Nanobody replacements against the ribosome-associated translation inhibitor RaiA

Target, bacterial RaiA: MRITARNFELTETLREYISKRLGHLNRYSDHIIDSEIILIEERGQYKGEMIVKVKGRTIKAETKDNDVLKVVDELKDIVIRELKKYEEKLKDHRR

Starting nanobody, numbered sequentially along the chain: DVQLVESGGGSVQAGGSLRLSCAASGKTFSLKAMGWFRQAPGKEREGVAAGTFEYGLLYYADSVKGRFTVSLDNAENTVYLQMNSLKPEDTALYYCAAAKRNFADGLRPSNYAYWGQGTQVTVSS

In silico complex, binder last:
């Protein structure tokens, strides 16, 4: 998974946290092709965007908060919900 | 608002160990992180080690990694610093600090709003 930080330094500690926190998306889908997170600091806020490419579509999530770890956690929750929806739709069409 | 009280400082020989503690009191329900900073005479205050209450994230300065361990007690709003294999260059006034949000750099002093008065650590050769 690619991790991009803009307007702030991505410390090794934060990079490791993101990798561990978001490193197991394959538990929710076998169809993940690629994933990326972009974190942007602006005026004491962190905006987060996460892009997960699966077969046939792209899942995008975004959120913002003044707490960077809350941003990472909220992106995780959104993406997991969208992956579950995607997998349920695939099961309904599998015959 | 939030008060921080450090304890555990003192003098030791090089190679020795010390354990620092810092308890937060007051309106502590909003605290998200606590950590340790140090300042030697004539130097800028620098981050040593810090931790988060909710996310389990720990930060260490490269100069202390493998020698120091930070830990937090959520129930007591307390942060600890176990300092092993102490060196003369660890001599400094050690400050406890606390923050109400998590920042990308957990060892930057400007990210912390609350500070203790400090406890002296002196390591002799």
């Amino acid at each position: 998974m690619r991790i991009t930080a803009r307007n702030f330094e991505l410390t090794e500690t934060l990079r490791e946290y993101i990798s561990k926190r978001l490193g197991h998306l394959n538990r929710y889908s076998d169809h993940i092709i690629d994933s990326e997170i972009i974190l942007i600091e602006e005026r004491g806020q962190y905006k987060g965007e996460m892009i997960v490419k699966v077969k046939g579509r792209t899942i995008k999530a975004e959120t913002k908060d003044n707490d960077v770890l809350k941003v990472v956690d909220e992106l995780k929750d959104i993406v997991i919900r969208e992956l579950k929806k995607y997998e349920e739709k695939l099961k309904d069409h599998r015959r | 608002d939030v008060q921080l009280v450090e304890s555990g400082g003192g003098s030791v020989q090089a190679g020795g160990s010390l354990r620092l503690s810092c308890a937060a009191s007051g309106k502590t329900f909003s605290l998200k992180a606590m950590g340790w900073f140090r300042q030697a005479p004539g130097k800028e205050r620098e981050g040593v080690a810090a931790g988060t209450f909710e996310y389990g994230l720990l930060y260490y300065a490269d100069s202390v990694k493998g020698r120091f361990t930070v830990s937090l007690d959520n129930a007591e709003n307390t942060v600890y610093l176990q300092m092993n294999s102490l060196k003369p260059e660890d001599t400094a006034l050690y400050y406890c600090a606390a923050a109400k949000r998590n920042f990308a750099d957990g060892l930057r002093p400007s990210n912390y709003a609350y500070w203790g008065q400090g406890t002296q650590v002196t390591v002799s050769s």

All structures and binding effects described here are computed by a prediction model, and none is measured in a laboratory.

The first mutant changes nanobody Tyr-free position 101 in CDR3, Arg101 to Tyr, and predicted affinity increases. Arginine hydrogen bonds to the backbone of target Gly44 and rests against Asn66. Tyrosine instead hydrogen bonds to Asn66 and lies across both Asn66 and Asp67, while nanobody Phe103 settles against target Tyr46. A flat ring with a polar tip seems to suit this loop. The mutant becomes the incumbent, the design on which further replacements are made.

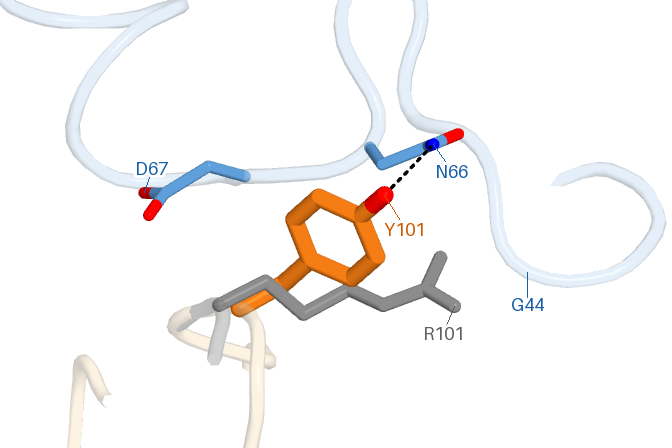
Arg101 to Tyr, with the old side chain in gray, the new one in orange, and target Gly44, Asn66 and Asp67 in blue. Only one of the repeated predictions is pictured each time, with dashes for its possible hydrogen bonds; the text goes by what most predictions agree on, which may be fewer bonds.

Pairing Thr52 to Ile with Leu57 to Gln in CDR2 is predicted to destabilize the complex greatly. In the incumbent, Thr52 only grazes target Leu69, whereas Leu57 nestles against the helical residues Thr13, Tyr17 and Leu69. The mutant cannot be placed reliably on RaiA. Polar glutamine may suit that largely nonpolar patch poorly, although either replacement could be responsible.

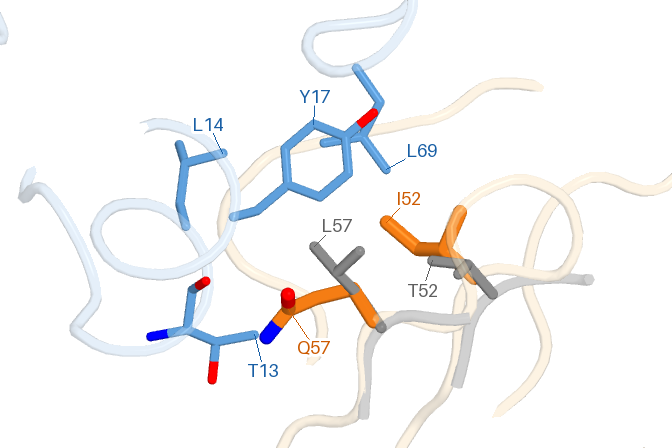
Thr52 to Ile and Leu57 to Gln, overlaid on the earlier pose beside target Thr13, Tyr17 and Leu69.

With Tyr59 to Asp, also in CDR2, predicted affinity decreases sharply. Tyrosine leans on target Thr13, while the shorter aspartate only brushes Thr11. CDR3 is affected too: Tyr101 loses its hydrogen bond to target Asn66, and Phe103 leaves target Tyr46. The ring may help set how the whole nanobody sits.

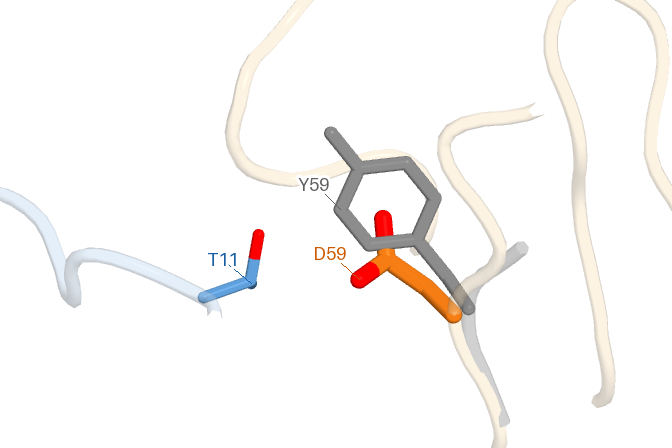
Tyr59 to Asp near target Thr11, with the previous nanobody overlaid on the new pose.

The CDR3 replacement Asn102 to Val is predicted to destabilize the complex markedly. Valine keeps the main-chain hydrogen bonds to target Asp67 and Val68 and the packing against Asp67 and Leu69, but it cannot reproduce the side-chain hydrogen bond to Asp67, a likely cause of the loss. Nanobody Tyr59 also parts from target Thr13, and the Ala104 backbone from target Thr11.

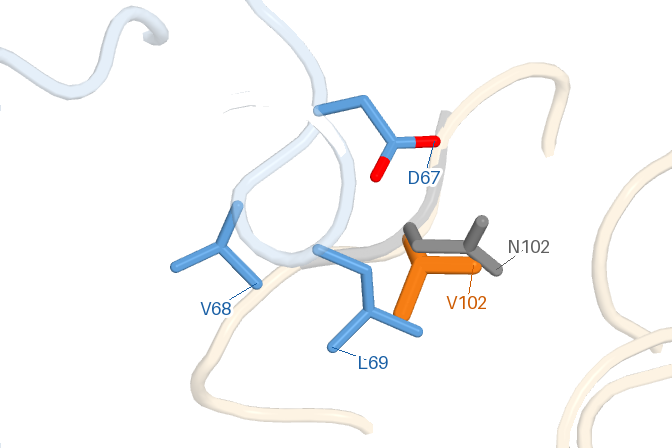
Asn102 to Val with target Asp67, Val68 and Leu69.

For Leu58 to Lys in CDR2 together with Phe103 to Leu in CDR3, predicted affinity decreases steeply. Position 58 goes from a faint contact with target Thr13 to a backbone hydrogen bond, but Leu103 only skims target Tyr46 and Val68, where phenylalanine lay against Tyr46. Nanobody Tyr59 slides from target Thr13 to Thr11, and Ala104 trades its bond to target Thr11 for contact with Val68. The lost aromatic pairing may outweigh the gains.

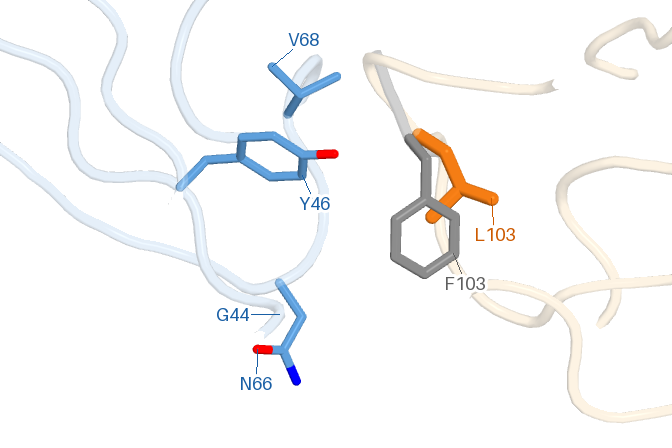
Phe103 to Leu among target Gly44, Tyr46, Asn66 and Val68.

A mutant combining Tyr55 to Asp in CDR2 with Phe103 to Leu is predicted to destabilize the complex severely. Tyr55 normally covers target Tyr17, Leu69 and Asp73, and Phe103 meets target Tyr46. With both rings gone, no dependable binding arrangement emerges. Aspartate offers little nonpolar surface and could also repel target Asp73.

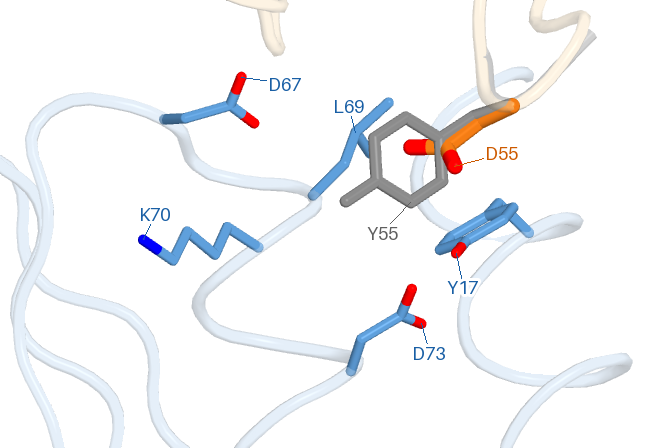
Tyr55 to Asp, overlaid on the earlier pose near target Tyr17, Leu69 and Asp73.

With Thr52 to Ser in CDR2 and Arg108 to Lys in CDR3, predicted affinity increases. Both lie at the margin of the interface. Serine grazes target Leu69 as threonine did, and lysine makes no lasting contact where arginine just reached target Glu41. These contacts do not explain the gain. Both replacements pass into the new incumbent, alongside Tyr101.

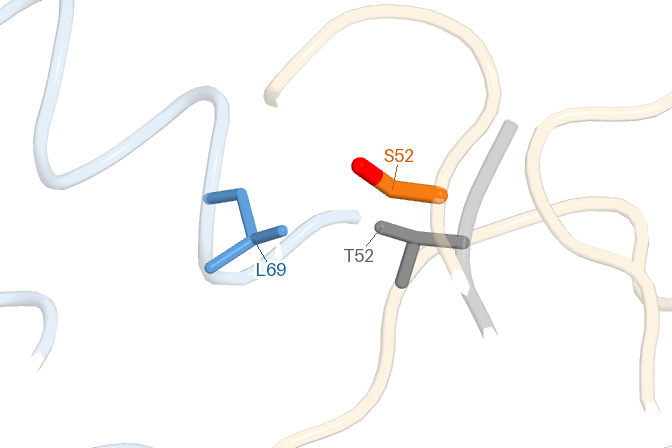
Thr52 to Ser beside target Leu69.

Returning Ser52 to Thr while changing Asn102 to Ser is predicted to destabilize the complex. Position 52 stays in slight contact with target Leu69. Ser102 preserves the hydrogen bonds to target Asp67 and Val68 but no longer fits snugly against Asp67. Asparagine may therefore contribute shape as well as polarity, though the reversal at position 52 could share in the effect.

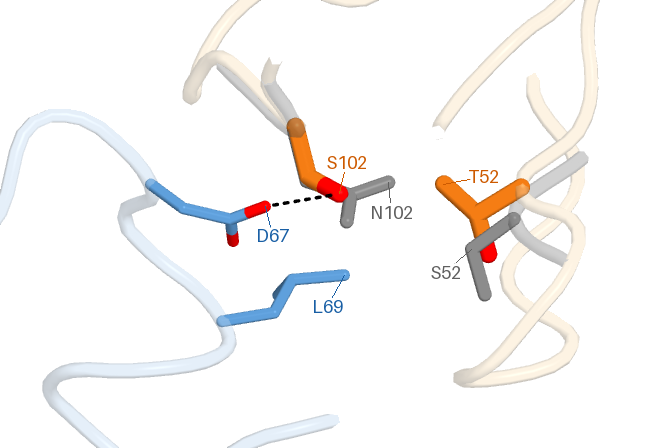
Asn102 to Ser and Ser52 to Thr with target Asp67 and Leu69.

When CDR3 takes Tyr101 to Ser and Ala104 to Tyr, predicted affinity decreases greatly. The incumbent has Tyr101 on target Asn66 and Asp67, and Ala104 tucked against target Phe8 and Tyr46, with a backbone hydrogen bond to the latter. The mutant's placement is uncertain. Plausibly serine covers too little at one site, or tyrosine is too bulky for the other.

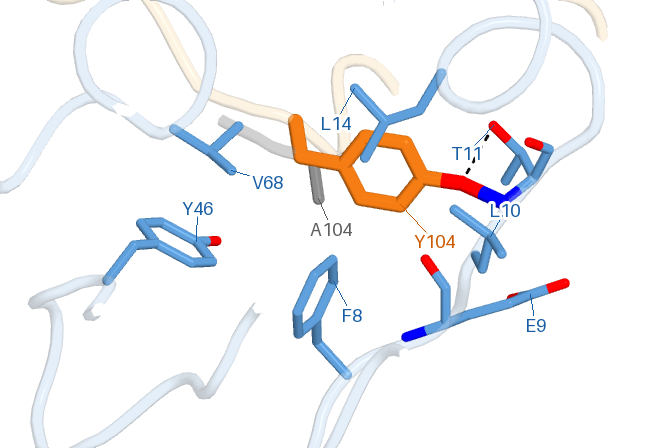
Ala104 to Tyr among target Phe8, Thr11, Leu14, Tyr46 and Val68.

The pair Tyr59 to Asp and Phe103 to Pro is predicted to destabilize the complex. In this setting Asp59 stays against target Thr13 and hydrogen bonds to it. Proline, however, gives up the contact with target Tyr46 and scarcely reaches Val68, and nanobody Ala104 loses its backbone bond to Tyr46. The rigid proline may distort this stretch of CDR3, but Asp59 is already unfavorable alone in the earlier mutant.

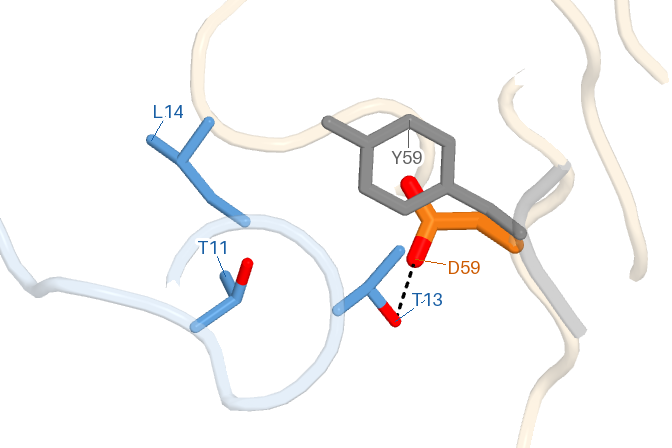
Tyr59 to Asp with target Thr11, Thr13 and Leu14.

On changing Leu57 to Trp alone, predicted affinity decreases sharply. Leucine fits against target Thr13, Tyr17 and Leu69, whereas the tryptophan mutant finds no convincing seat on RaiA. Nonpolar character seems insufficient here, and the large indole probably exceeds the space beside the helices.

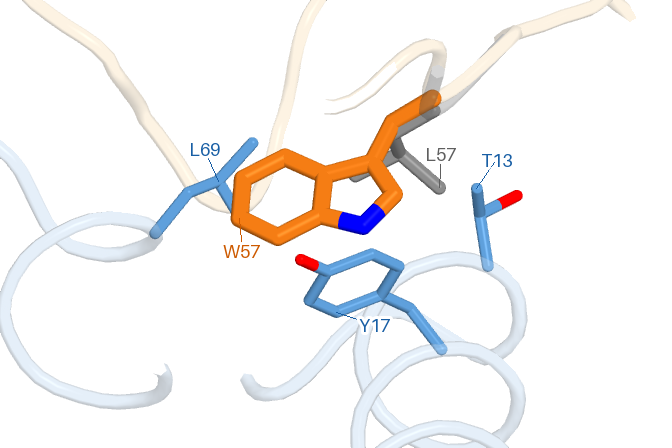
Leu57 to Trp, overlaid on the earlier pose with target Thr13, Tyr17 and Leu69.

The single replacement Tyr55 to Glu is predicted to destabilize the complex strongly. In this incumbent the ring spans target Tyr17, Leu69, Lys70 and Asp73, and without it the modelled complex is unreliable. As with aspartate, the likely costs are lost packing and a negative charge near Asp73.

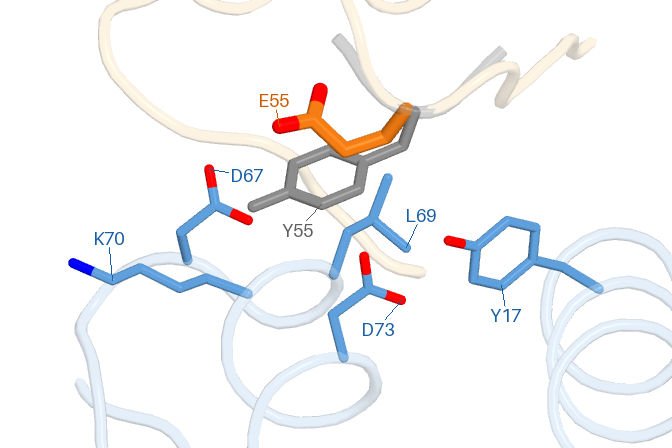
Tyr55 to Glu, overlaid on the earlier pose with target Tyr17, Leu69, Lys70 and Asp73.

With Ser52 to Trp and Tyr59 to His, predicted affinity decreases by a wide margin. Locally both add something: tryptophan presses on target Leu69, which serine hardly reached, and histidine hydrogen bonds to target Thr13 while keeping the old contact. Yet nanobody Leu57 loses target Leu69, and Tyr55 loses target Asp73. The bulky Trp52 may displace more useful neighbors.

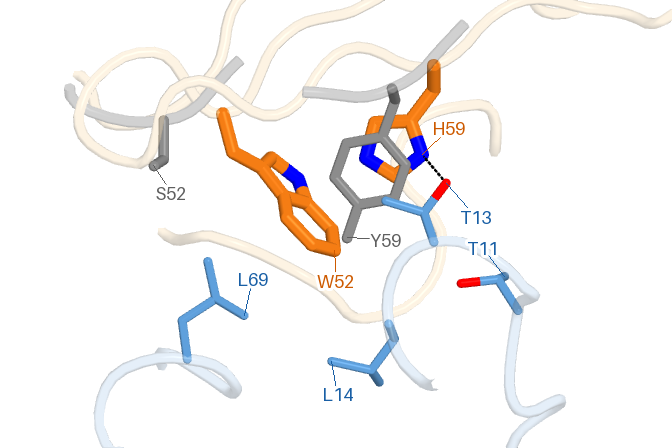
Ser52 to Trp and Tyr59 to His with target Thr11, Thr13, Leu14 and Leu69.

Combining Lys32 to Arg in CDR1 with Asn102 to Phe is predicted to destabilize the complex greatly. Where lysine only brushed target Asp67, arginine forms a salt bridge with it and also meets Lys70, and nanobody Tyr59 gains a hydrogen bond to target Thr11. Phe102 retains the main-chain bonds but loses the side-chain bond and packing with Asp67, while Tyr101 loses its bond to target Asn66. The salt bridge apparently cannot compensate.

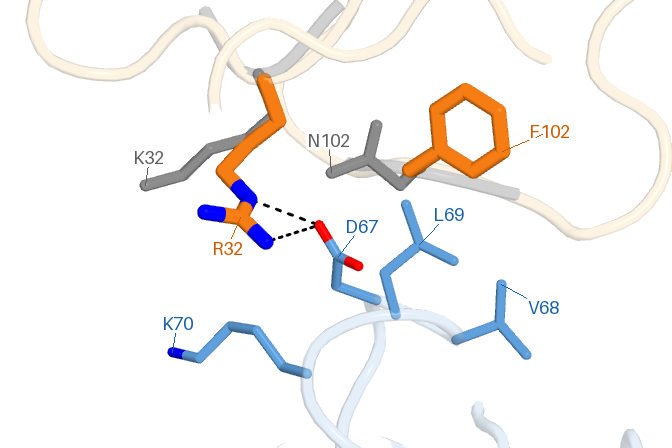
Asn102 to Phe and Lys32 to Arg with target Asp67, Val68, Leu69 and Lys70.

For Tyr59 to Asn plus Asn102 to Met, predicted affinity decreases steeply. Asn59 still rests on target Thr13, and nanobody Leu57 picks up target Leu14. Methionine, like phenylalanine, keeps the main-chain bonds but neither packs against target Asp67 nor offers it a side-chain hydrogen bond. This fits a preference for a polar donor at position 102, though losing the ring at 59 may also matter.

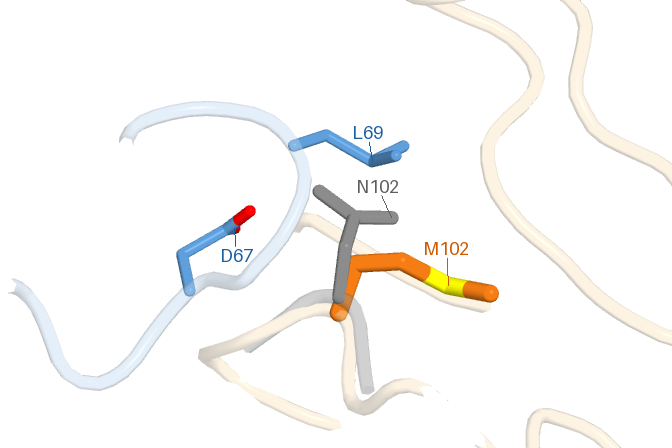
Asn102 to Met beside target Asp67 and Leu69.

The adjacent replacements Phe103 to Arg and Ala104 to Gly are predicted to stabilize the complex. Arginine keeps phenylalanine's contact with target Tyr46, lies against Gly44, forms a salt bridge with Glu41, and hydrogen bonds to the backbones of Gly44 and Asn66. Glycine gives up alanine's packing on target Phe8 and Tyr46 but holds the backbone bond to Tyr46. The new polar network is a plausible source of the gain, though glycine's flexibility could contribute and neither is tested alone. Both join the incumbent.

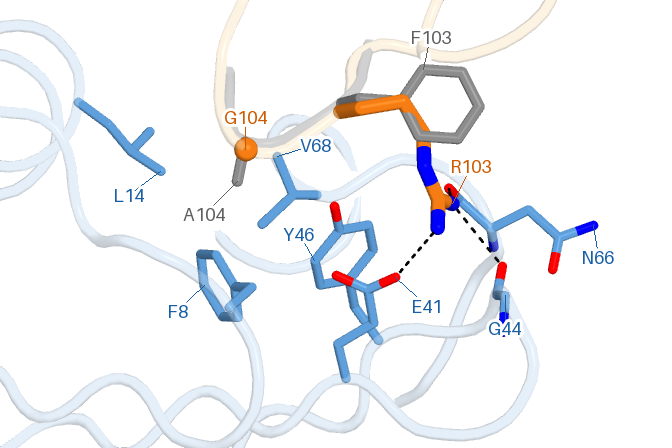
Phe103 to Arg and Ala104 to Gly with target Phe8, Glu41, Gly44, Tyr46 and Asn66.

With Tyr55 to Gly and Leu57 to Tyr, predicted affinity decreases drastically. The original pair covers the target helices around Tyr17 and Leu69, and the mutant yields no trustworthy orientation. Glycine removes one side chain outright, and a ring at position 57 seems unable to stand in for it, perhaps crowding the site instead.

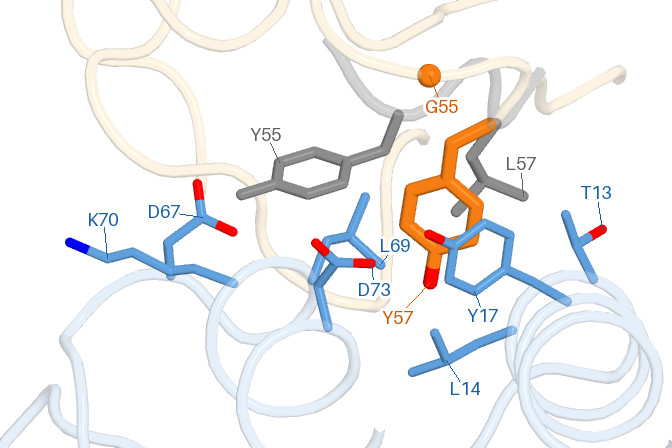
Tyr55 to Gly and Leu57 to Tyr, overlaid on the earlier pose with target Thr13, Tyr17, Leu69 and Asp73.

A mutant carrying Lys32 to Arg and Tyr101 to Val is predicted to destabilize the complex markedly. Here Arg32 merely grazes target Asp67, as lysine does. The incumbent's Tyr101 now lies on target Asn66 and Asp67 without its earlier hydrogen bond, and valine touches the same residues. Nanobody Tyr55 loses target Lys70, but the contacts hardly account for so large an effect.

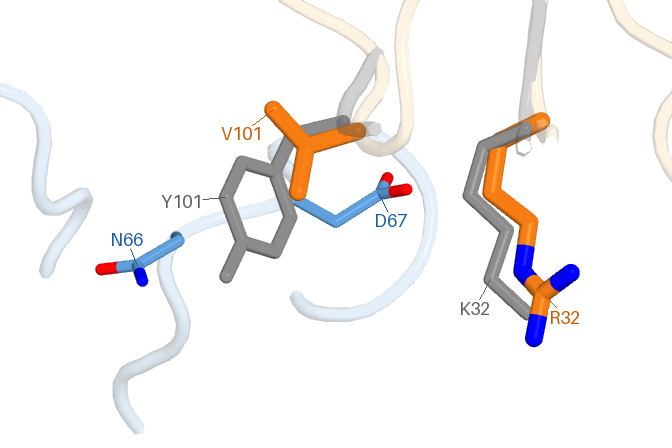
Tyr101 to Val and Lys32 to Arg with target Asn66 and Asp67.

On changing Tyr101 to Lys alone, predicted affinity decreases sharply. Lysine also retains contact with target Asn66 and Asp67, and nanobody Tyr55 again parts from target Lys70. The contacts reveal little, but a broad ring may support this loop better than a flexible, charged chain.

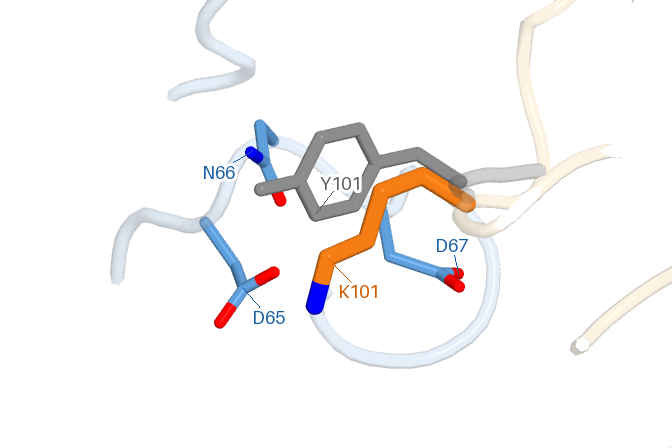
Tyr101 to Lys with target Asp65, Asn66 and Asp67.

The best design overall carries Thr52 to Ser, Arg101 to Tyr, Phe103 to Arg, Ala104 to Gly and Arg108 to Lys. Its predicted affinity increases greatly over the starting nanobody, and its interface is modelled with confidence.

Final nanobody: DVQLVESGGGSVQAGGSLRLSCAASGKTFSLKAMGWFRQAPGKEREGVAAGSFEYGLLYYADSVKGRFTVSLDNAENTVYLQMNSLKPEDTALYYCAAAKYNRGDGLKPSNYAYWGQGTQVTVSS

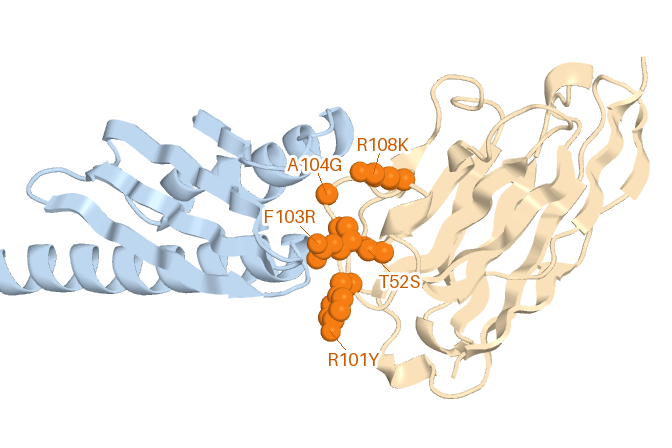
The whole final complex, with RaiA in pale blue, the nanobody in pale orange, and side chains that differ from the start as orange spheres.

The predictions favor a binder that meets the RaiA helices with well-fitted, largely nonpolar side chains from CDR2. That means tyrosine at 55 over target Tyr17, Leu69, Lys70 and Asp73, leucine at 57 against target Thr13, Tyr17 and Leu69, tyrosine at 59 on target Thr13, and a small residue at 52. In CDR3 they favor tyrosine at 101 across target Asn66 and Asp67, and asparagine at 102, whose side chain bonds to Asp67 while its backbone engages Asp67 and Val68. Arginine at 103, reaching target Glu41 and nearby backbone groups, is favored together with glycine at 104. Nanobody Asp105 rests on target Thr11 near the like-charged Glu9, and no alternative is tested there.

The predictions argue against acidic residues at 55 or 59, a bulky residue at 57, lysine at 101 and nonpolar side chains at 102. With less certainty, because the evidence comes from paired replacements, they also disfavor bulk at 52 or 104, glutamine at 57, small residues at 101, and leucine or proline at 103. An added hydrogen bond or salt bridge is not expected to help if it costs the packing on the helices or the hold of Asn102 on target Asp67.